# Side-chain replacements in an antibody Fv against TBC1D23

The surface covered by this antibody Fv on chicken TBC1 domain family member 23 (TBC1D23) consisted of a loop and the helices around it. The loop offered exposed backbone and polar side chains, while its surroundings mixed nonpolar patches with charges of both signs.

Target sequence: QLPADLRAKVWKIALNVVGKGDSLASWDGCLDLPEQSIIHKDCQELIDRLSVPEDEKSVLLLDIESVITFYCKSRNVKYSSCLGWIHLLRPLVHLRLPRSDLYNCFYAIMNKYIPRDCFLKGRPFHLFRLLLQYHEPELCSFLDTKKMTPDSYALNWLGSLFSYYCSTEVTQAIWDGYLQQA

Starting Fv: VH: EVQLVQSGAEVKKPGESLKISCKGSGYSFTSYWIAWVRQMPGKGLEWMGMIYPNYEDTRYSPSFQGQVTISADKSITTAYLQWSSLKASDTAMYYCARLDYGEYGYFDYWGQGTLVTVSS VL: DIVMTQTPLSSPVTLGQPASISCRSSQSLVHKRGNTYLSWLQQRPGQPPRLLIYKISNRFSGVPDRFSGSGAGTDFTLKISRVEAEDVGVYYCMQATHMPLTFGGGTKVEIK

Predicted complex (target, then binder):
Amino acid sequence: QLPADLRAKVWKIALNVVGKGDSLASWDGCLDLPEQSIIHKDCQELIDRLSVPEDEKSVLLLDIESVITFYCKSRNVKYSSCLGWIHLLRPLVHLRLPRSDLYNCFYAIMNKYIPRDCFLKGRPFHLFRLLLQYHEPELCSFLDTKKMTPDSYALNWLGSLFSYYCSTEVTQAIWDGYLQQA
Amino acid sequence: EVQLVQSGAEVKKPGESLKISCKGSGYSFTSYWIAWVRQMPGKGLEWMGMIYPNYEDTRYSPSFQGQVTISADKSITTAYLQWSSLKASDTAMYYCARLDYGEYGYFDYWGQGTLVTVSS
Amino acid sequence: DIVMTQTPLSSPVTLGQPASISCRSSQSLVHKRGNTYLSWLQQRPGQPPRLLIYKISNRFSGVPDRFSGSGAGTDFTLKISRVEAEDVGVYYCMQATHMPLTFGGGTKVEIK
């Protein structure tokens, strides 16, 4: 939908982060969370799938890990692999954004579209399944045959803004339309 | 056309609370940081902190962390600076200023200032 | 925190003569992305500050061309080529490369 070379600019405008600047400038630079090894591992797995030169991988790994770490510190939240944040970052990383823009876009997406608290095993997932069953019973039945509980697939959809089940190209096409809506 | 209009002067006693305001107009309020800057009588400028009203992202100078609260209400395009318990040393002029932190790194528009006097 | 040291503290100047104000930072103000976010502000008596110069040497809209900025890294200068009566006030340098944002201590320009 969008030309690939303009997507970065359009998304920053749509997320209203152009004027936000280097919001990581207040961070002490420390990668010292108790869960830091989990963050590092997930970031490394994302980077390993990318088709970029090896010397660019080390810089990008540091950027992504820094983004997650600072977000956790600034929002006082604990990172978990099941939150799907890697899937949110994947479409953004393909834009080749500077670290500050990457963080600002991630922060905006998390605050506008992703509920702040952990979704796991919560009552909203059961309500979501009831509404899904009422409106899309065939899809709901299909998910049941795959033994996918409401908290697992709702978390994957809502926590990743639909990225979890889609390729990067499909996800970016979805986000091109979705982010411009609001 | 860009304007930042601050609330009027305040005379308070130590221990009282206070919330002063800065209303922005003539621009997209949620697209810029609003900073608060203190100027003690006869002294220079001190950056206290700032807020990005879209997403309510705040930053504080270490000198002011825990001493004031910066907030915004984007529905009325207004930023706030508040104290839970004023001290005599809080007597100062307080400015709000718009920061374009993305490209230019400058304070391009300033409010007229709010004089806060704290005395027993 | 980045300390911004201005000299002189006071600059009495004869009308029509030049003034020069120095600002030195405790660390480089060159941002990782290459820009140097060093600004100069003017505060006339009884008024809020106003922006004069940004990114070392760029004049803000409406600022007379007698104001110029120069410098690099840690050393910066604001010059007024011919001081006019309306230039009386206090001048501040400010950096936005590092957080917290910090100001210089100010330089008072006055007519002798």
């Amino acid at each position: 939908q969008l030309p690939a070379d303009l997507r970065a600019k359009v998304w920053k405008i749509a997320l209203n982060v152009v004027g936000k600047g280097d919001s990581l400038a207040s961070w002490d630079g420390c990668l010292d969370l108790p869960e830091q090894s989990i963050i590092h591992k997930d970031c490394q797995e994302l980077i390993d799938r990318l088709s970029v030169p090896e010397d660019e991988k080390s810089v990008l790994l540091l950027d992504i890990e820094s983004v997650i770490t600072f977000y956790c510190k600034s929002r006082n939240v604990k990172y978990s692999s099941c939150l799907g944040w890697i899937h949110l970052l994947r479409p953004l990383v393909h834009l080749r954004l500077p670290r500050s823009d990457l963080y600002n876009c991630f922060y905006a997406i998390m605050n506008k579209y992703i509920p702040r608290d952990c979704f796991l095993k919560g009552r909203p997932f059961h309500l979501f399944r009831l509404l899904l069953q009422y409106h899309e019973p065939e899809l709901c039945s299909f998910l049941d045959t795959k033994k996918m509980t409401p908290d697992s697939y709702a978390l994957n959809w809502l926590g990743s803004l639909f990225s979890y089940y889609c390729s990067t190209e499909v996800t970016q096409a979805i986000w091109d339309g979705y982010l411009q809506q609001a | 056309e860009v304007q930042l209009v601050q609330s009027g002067a305040e005379v308070k006693k130590p221990g009282e609370s206070l919330k002063i305001s800065c209303k922005g107009s003539g621009y997209s309020f949620t697209s810029y940081w609003i900073a608060w800057v203190r100027q003690m009588p006869g002294k220079g400028l001190e950056w206290m902190g700032m807020i990005y009203p879209n997403y309510e992202d705040t930053r504080y100078s270490p000198s002011f962390q825990g001493q004031v609260t910066i907030s915004a209400d984007k529905s009325i395009t207004t930023a706030y600076l508040q104290w839970s318990s004023l001290k005599a040393s809080d007597t100062a002029m307080y400015y709000c200023a718009r920061l374009d932190y993305g490209e230019y790194g400058y304070f391009d528009y300033w409010g007229q200032g709010t004089l806060v006097t704290v005395s027993s | 925190d980045i300390v911004m040291t201005q000299t002189p503290l006071s600059s009495p100047v004869t009308l029509g003569q030049p003034a020069s104000i120095s600002c030195r930072s405790s660390q480089s103000l060159v941002h990782k992305r290459g820009n140097t976010y060093l600004s100069w502000l003017q505060q006339r008596p009884g008024q809020p500050p106003r922006l004069l110069i940004y990114k070392i040497s760029n004049r803000f809209s409406g600022v007379p061309d007698r104001f110029s900025g120069s410098g690099a890294g840690t050393d910066f200068t604001l010059k007024i080529s011919r001081v006019e009566a309306e230039d009386v006030g206090v001048y501040y340098c400010m950096q936005a490369t590092h957080m917290p944002l910090t100001f210089g201590g100010g330089t008072k320009v006055e007519i002798k």

All structures and outcomes here were computed, and none was confirmed by experiment. Binder residues are labelled VH or VL, and numbering is sequential along each chain, with no antibody scheme applied.

In the starting model, VH T30, S31 and Y52 hydrogen-bonded to target N16, while VH W33, Y52, D57 and Y101 gathered around target K20. VH Y55 lay against a neighbouring helix, and VL reached target D22, A25, S26 and the region around P98. Each trial was built on and compared with the best design so far, called the reference.

Trial 1. VL R33D gave no departure from the reference in predicted affinity. The arginine, in CDR-L1, had rested against target P98 and formed a salt bridge with target D101. The short, oppositely charged aspartate held no steady contact. Elsewhere, VH Y52 met target G19, VH R59 packed against target S23, and VH Y101 bonded to the backbone of target D22. Either the salt bridge was worth little or these gains offset its loss. The starting design remained the reference.

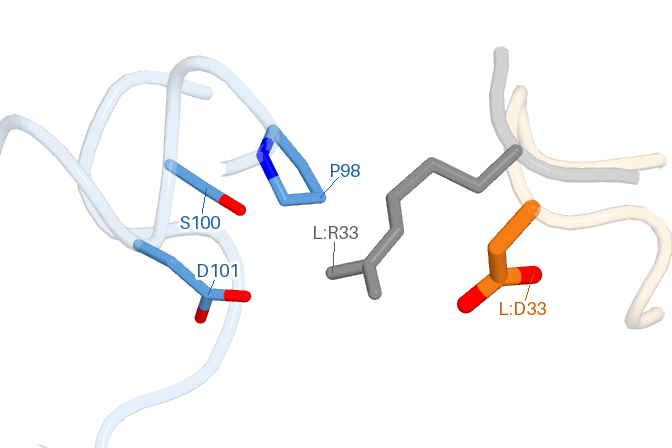
VL R33D beside target P98, S100 and D101, with the old side chain in gray, the new one in orange and target residues in blue. Each close-up shows one of several predicted models, with close polar atoms joined by dashes; the discussion ignores those that don't recur across predictions.

Trial 2. The VL R33W variant was predicted to bind the target far worse than the reference. Where arginine had reached target P98 and D101, no contacts could be assigned to tryptophan, because the Fv could no longer be placed reliably. A rigid, bulky ring may fit poorly at this largely polar site, although no specific clash was established. The replacement was dropped.

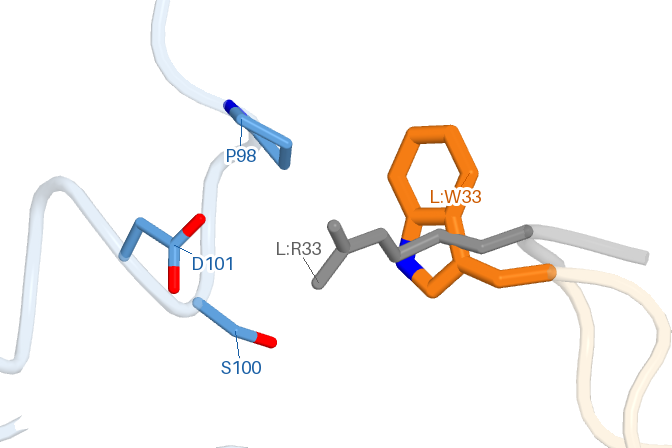
VL R33W with target P98, S100 and D101.

Trial 3. VL H31N left the modelled affinity about as it was. The CDR-L1 histidine had touched and hydrogen-bonded to target D22, whereas the smaller asparagine found no lasting partner. VH Y101 also lost its packing against target K20 and D22, while VH Y55 gained contact with target L15 and VH R59 with target S23. The histidine's bond therefore seemed dispensable, at least when other contacts could adjust. The reference kept histidine.

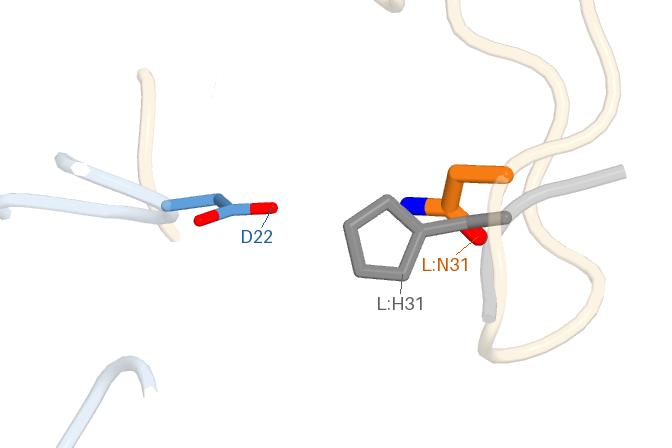
VL H31N with target D22.

Trial 4. With VL R33E, the binder was computed to bind more strongly than the reference. The arginine's contacts with target P98 and D101 disappeared, and glutamate made no steady contact in this model, so the contacts did not explain the gain. An acid may have eased the repulsion between neighbouring VL K32 and target R99. Since aspartate had not helped, however, the longer reach of glutamate would also have to matter. VL R33E was carried forward.

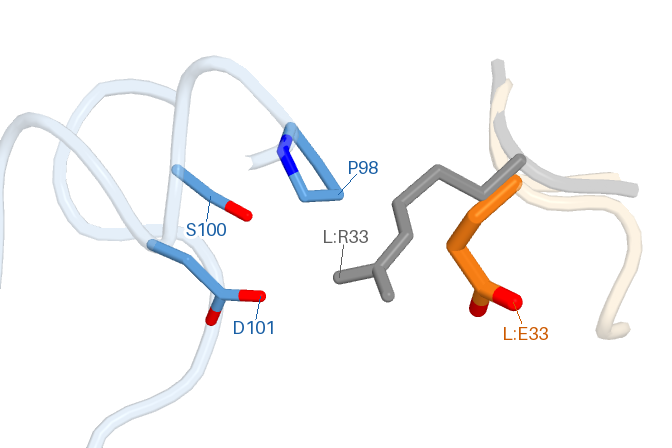
VL R33E with target P98, S100 and D101.

Trial 5. VH Y52N brought a steep decline from the reference in predicted affinity. This CDR-H2 tyrosine had hydrogen-bonded to the backbone of target N16 and lain against target K20. With asparagine, the model gave no dependable binding arrangement. Asparagine can form hydrogen bonds, but it probably lacked both the length to reach that backbone and the broad face to support the lysine's hydrocarbon stem. Tyrosine stayed.

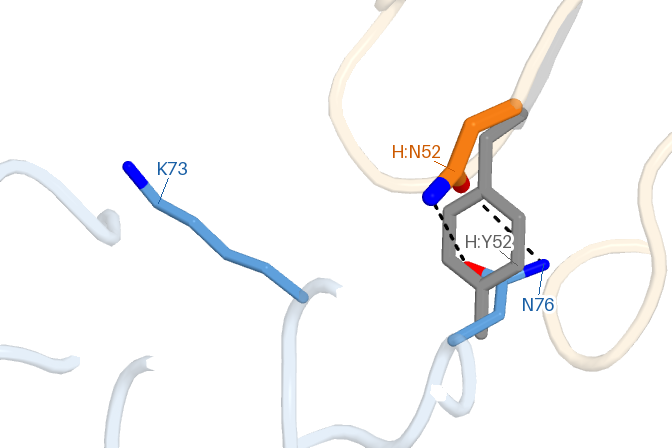
VH Y52N, with the old binder laid onto the new pose and target K73 and N76 drawn.

Trial 6. The VL M99K variant was expected to bind much worse than the reference. Methionine in CDR-L3 had covered target A25 and S26, and with lysine the position of the Fv became uncertain. Both side chains are long and flexible, but lysine ends in a charge that is costly to remove from water. These small, uncharged target residues probably offered too little compensation. Methionine was retained.

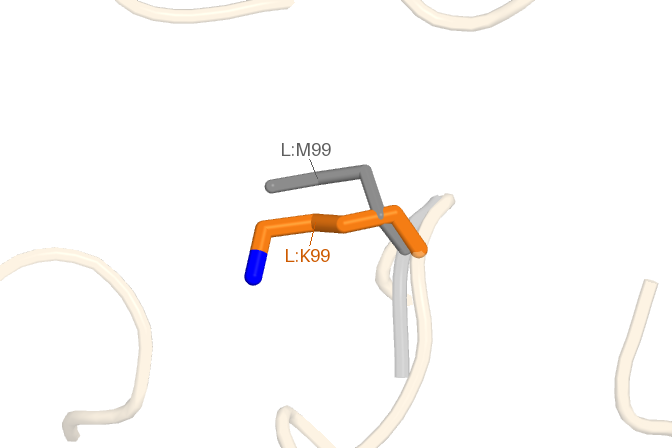
VL M99K, with the old binder laid onto the new pose and no target residue near enough to draw.

Trial 7. VH R59N improved the predicted affinity for the target. Although this CDR-H2 arginine had made hydrogen bonds in the starting model, in the reference it only grazed target S23, S26, F70 and Y103. Asparagine made no steady contact itself, but VH W33 gained a hydrogen bond to the backbone of target G19, VH Y52 packed against that glycine, and VH N54 bonded to target N16. Removing a long, poorly engaged side chain may have let its neighbours settle onto the loop. VH R59N joined VL R33E in the reference.

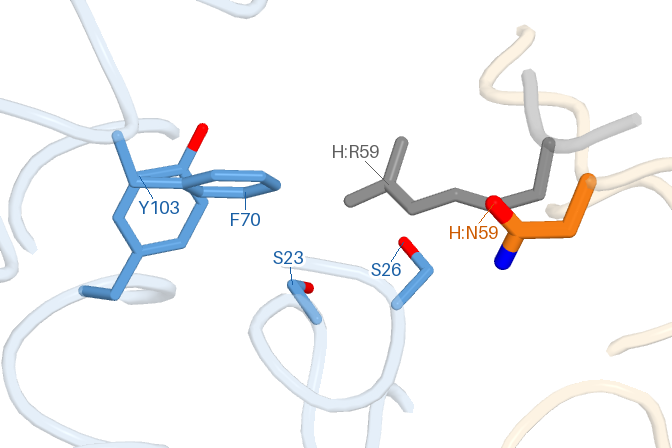
VH R59N with target S23, S26, F70 and Y103.

Trial 8. With VH Y55S, the binder was modelled as binding far more weakly than the reference. The CDR-H2 tyrosine had spread across target Y107, A108 and N111 and bonded to the backbone of target L15. Serine merely brushed target K20 and Y107. VH T30 gained a bond to target N16, but VH W33 and Y52 lost their contacts with target G19, and VH D57 lost its packing against target K20. The ring thus appeared both to cover the helix and to steady nearby contacts. Serine was rejected.

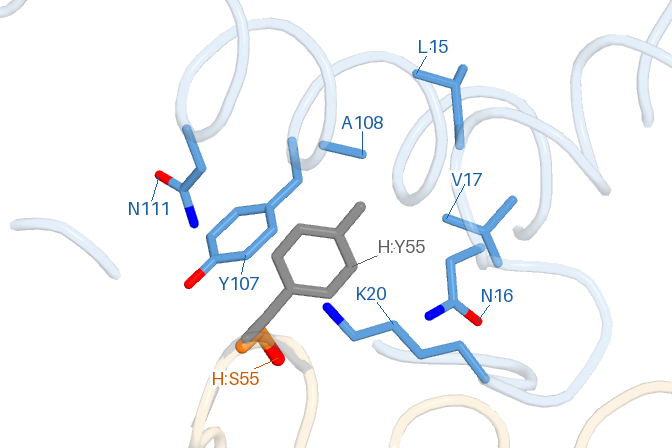
VH Y55S with target L15, K20, Y107, A108 and N111 among the residues drawn.

Trial 9. VH N54S together with VL E33M produced a decline in computed affinity. In CDR-H2, serine kept a hydrogen bond to target N16 but lost the asparagine's packing there. VL E33, in the model of the current reference, touched target P98 and hydrogen-bonded to the backbone and side chain of target S100. Nonpolar methionine kept only the proline contact. Hydrogen bonds from VH W33 to target G19, VH Y52 to target N16 and VH D57 to target Y107 also vanished. Either replacement could have been responsible, and neither was kept.

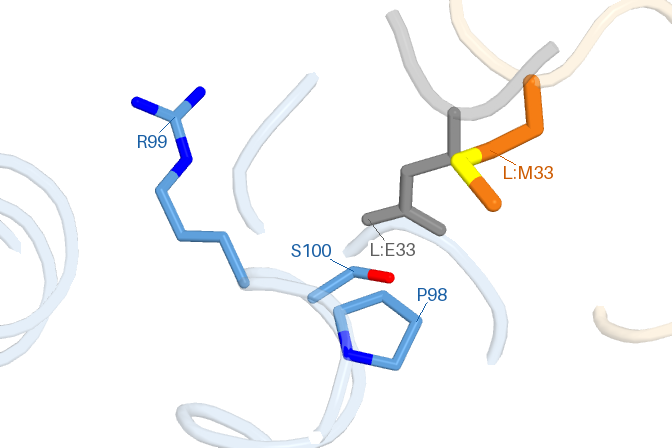
VL E33M with target P98, R99 and S100.

Trial 10. The VH N54Q variant was predicted to bind about as well as the reference. Glutamine carries the same amide on a longer chain, and it preserved both the hydrogen bond and the packing at target N16. VH D57 gained a salt bridge with target R75, while the backbone of VH T30 lost its bond to target N16. The extra length seemed tolerated without net benefit, so asparagine stayed.

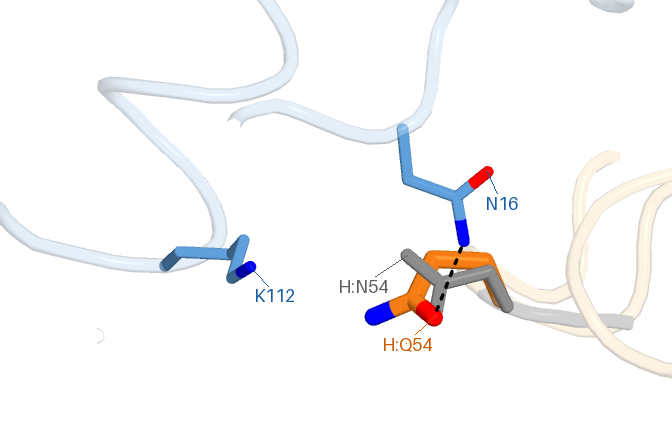
VH N54Q with target N16 and K112.

Trial 11. VH N54D combined with VH Y55F slightly improved the modelled affinity. Aspartate kept a hydrogen bond to target N16 and added a salt bridge with target K112. Phenylalanine, lacking the hydroxyl, gave up the bond to the backbone of target L15, but it still covered target Y107, A108 and N111 and now also met target V17, K20 and K112. VH Y52 lost a hydrogen bond to target N16. The small gain could have come from charge pairing, broader packing or both. The two replacements entered the reference together.

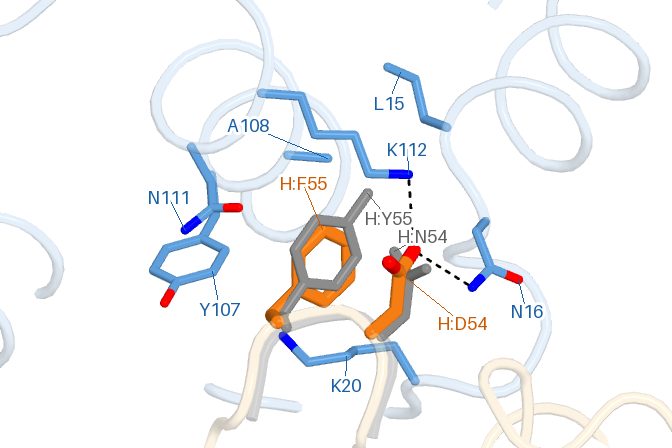
VH N54D and VH Y55F with target L15, N16, K20, Y107, A108, N111 and K112.

Trial 12. With VH G102Y, the binder was expected to bind much more weakly than the reference. The CDR-H3 glycine had formed a backbone-to-backbone hydrogen bond with target G19, and the tyrosine variant had no trustworthy placement. Glycine permits close approach and backbone angles that other residues resist, so a large ring plausibly obstructed the approach or reshaped the CDR. Glycine was kept.

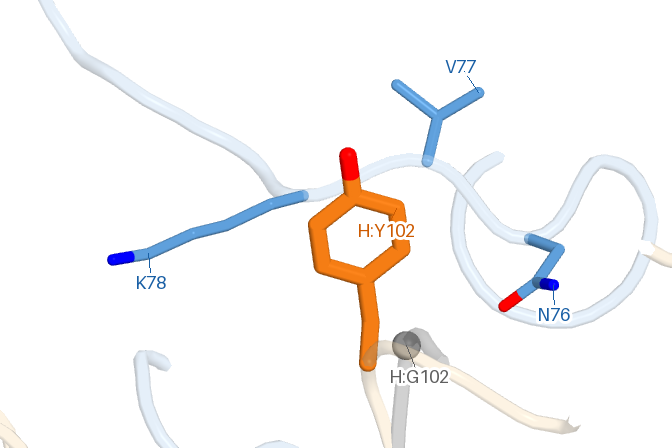
VH G102Y, with the old binder laid onto the new pose and target N76, V77 and K78 drawn.

Trial 13. VH W33Y together with VL E33Q led to a decline in predicted affinity. The CDR-H1 tryptophan had bonded to the backbone of target G19 and K20. Tyrosine still lay against that lysine but bonded to its side chain instead. In VL, glutamine kept the contact with target P98 and lost the bonds to target S100. VH E103 gained contact with target V18, but VH D57 lost its packing against target K20 and its bond to target Y107, and VL K32 lost a salt bridge with target D63. The effects of the replacements could not be separated, and both were dropped.

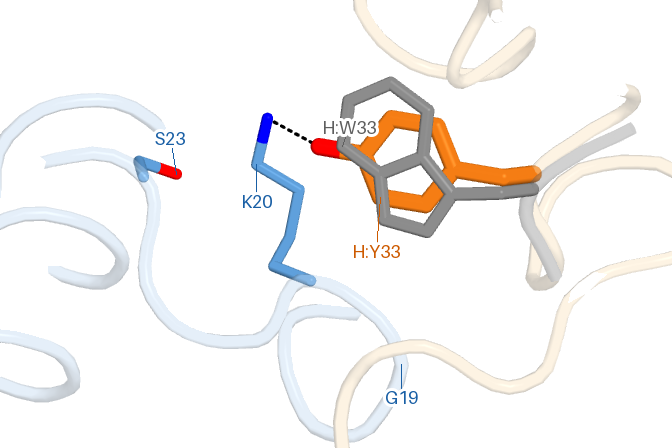
VH W33Y with target G19, K20 and S23.

Trial 14. VH D54Q weakened the computed affinity for the target. Glutamine touched target N16 but made neither the aspartate's hydrogen bond to it nor the salt bridge with target K112. VH T30 and S31 also lost bonds to target N16, and VH F55 lost contact with target K112. New contacts of VH Y101 with target G19 and VL K32 with target R99 did not compensate. Since glutamine had earlier matched asparagine, this single replacement suggested that the charge was useful, at least beside VH F55. Aspartate stayed.

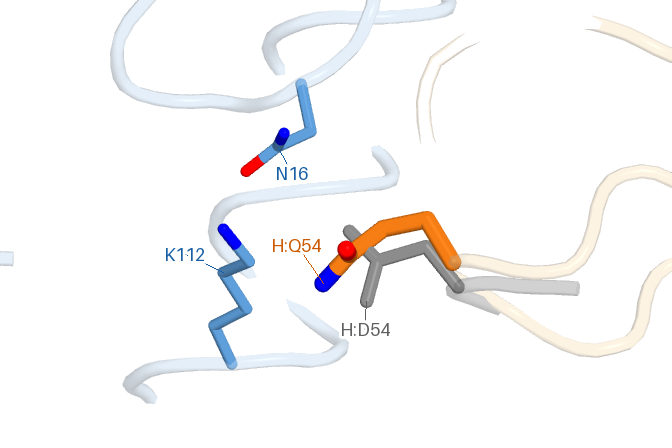
VH D54Q with target N16 and K112.

The best design overall came from trial 11. It carried VH N54D, VH Y55F, VH R59N and VL R33E, had a confidently modelled interface, and was predicted to bind far better than the starting Fv.

Final Fv: VH: EVQLVQSGAEVKKPGESLKISCKGSGYSFTSYWIAWVRQMPGKGLEWMGMIYPDFEDTNYSPSFQGQVTISADKSITTAYLQWSSLKASDTAMYYCARLDYGEYGYFDYWGQGTLVTVSS VL: DIVMTQTPLSSPVTLGQPASISCRSSQSLVHKEGNTYLSWLQQRPGQPPRLLIYKISNRFSGVPDRFSGSGAGTDFTLKISRVEAEDVGVYYCMQATHMPLTFGGGTKVEIK

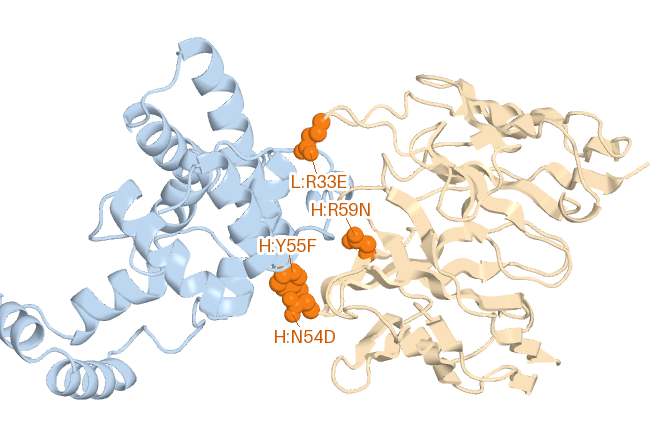
The whole final complex, with the target in pale blue, the binder in pale orange and side chains that differ from the start as orange spheres.

Against this target, the predictions favored a binder centred on the loop from target N16 to D22. Aromatic VH W33 and Y52 packed against target K20 and bonded to the loop backbone, acidic VH D57 paired with that lysine, and glycine at VH 102 met target G19. Beside the loop, they favored an aromatic ring at VH 55 against the helix bearing target Y107, and aspartate at VH 54 between target N16 and K112. At the edges, they preferred asparagine to arginine at VH 59, glutamate at VL 33 near target S100, and uncharged methionine at VL 99. The changes they most strongly disfavored were small polar residues at VH 52 or 55, bulky rings at VH 102 or VL 33, and lysine at VL 99.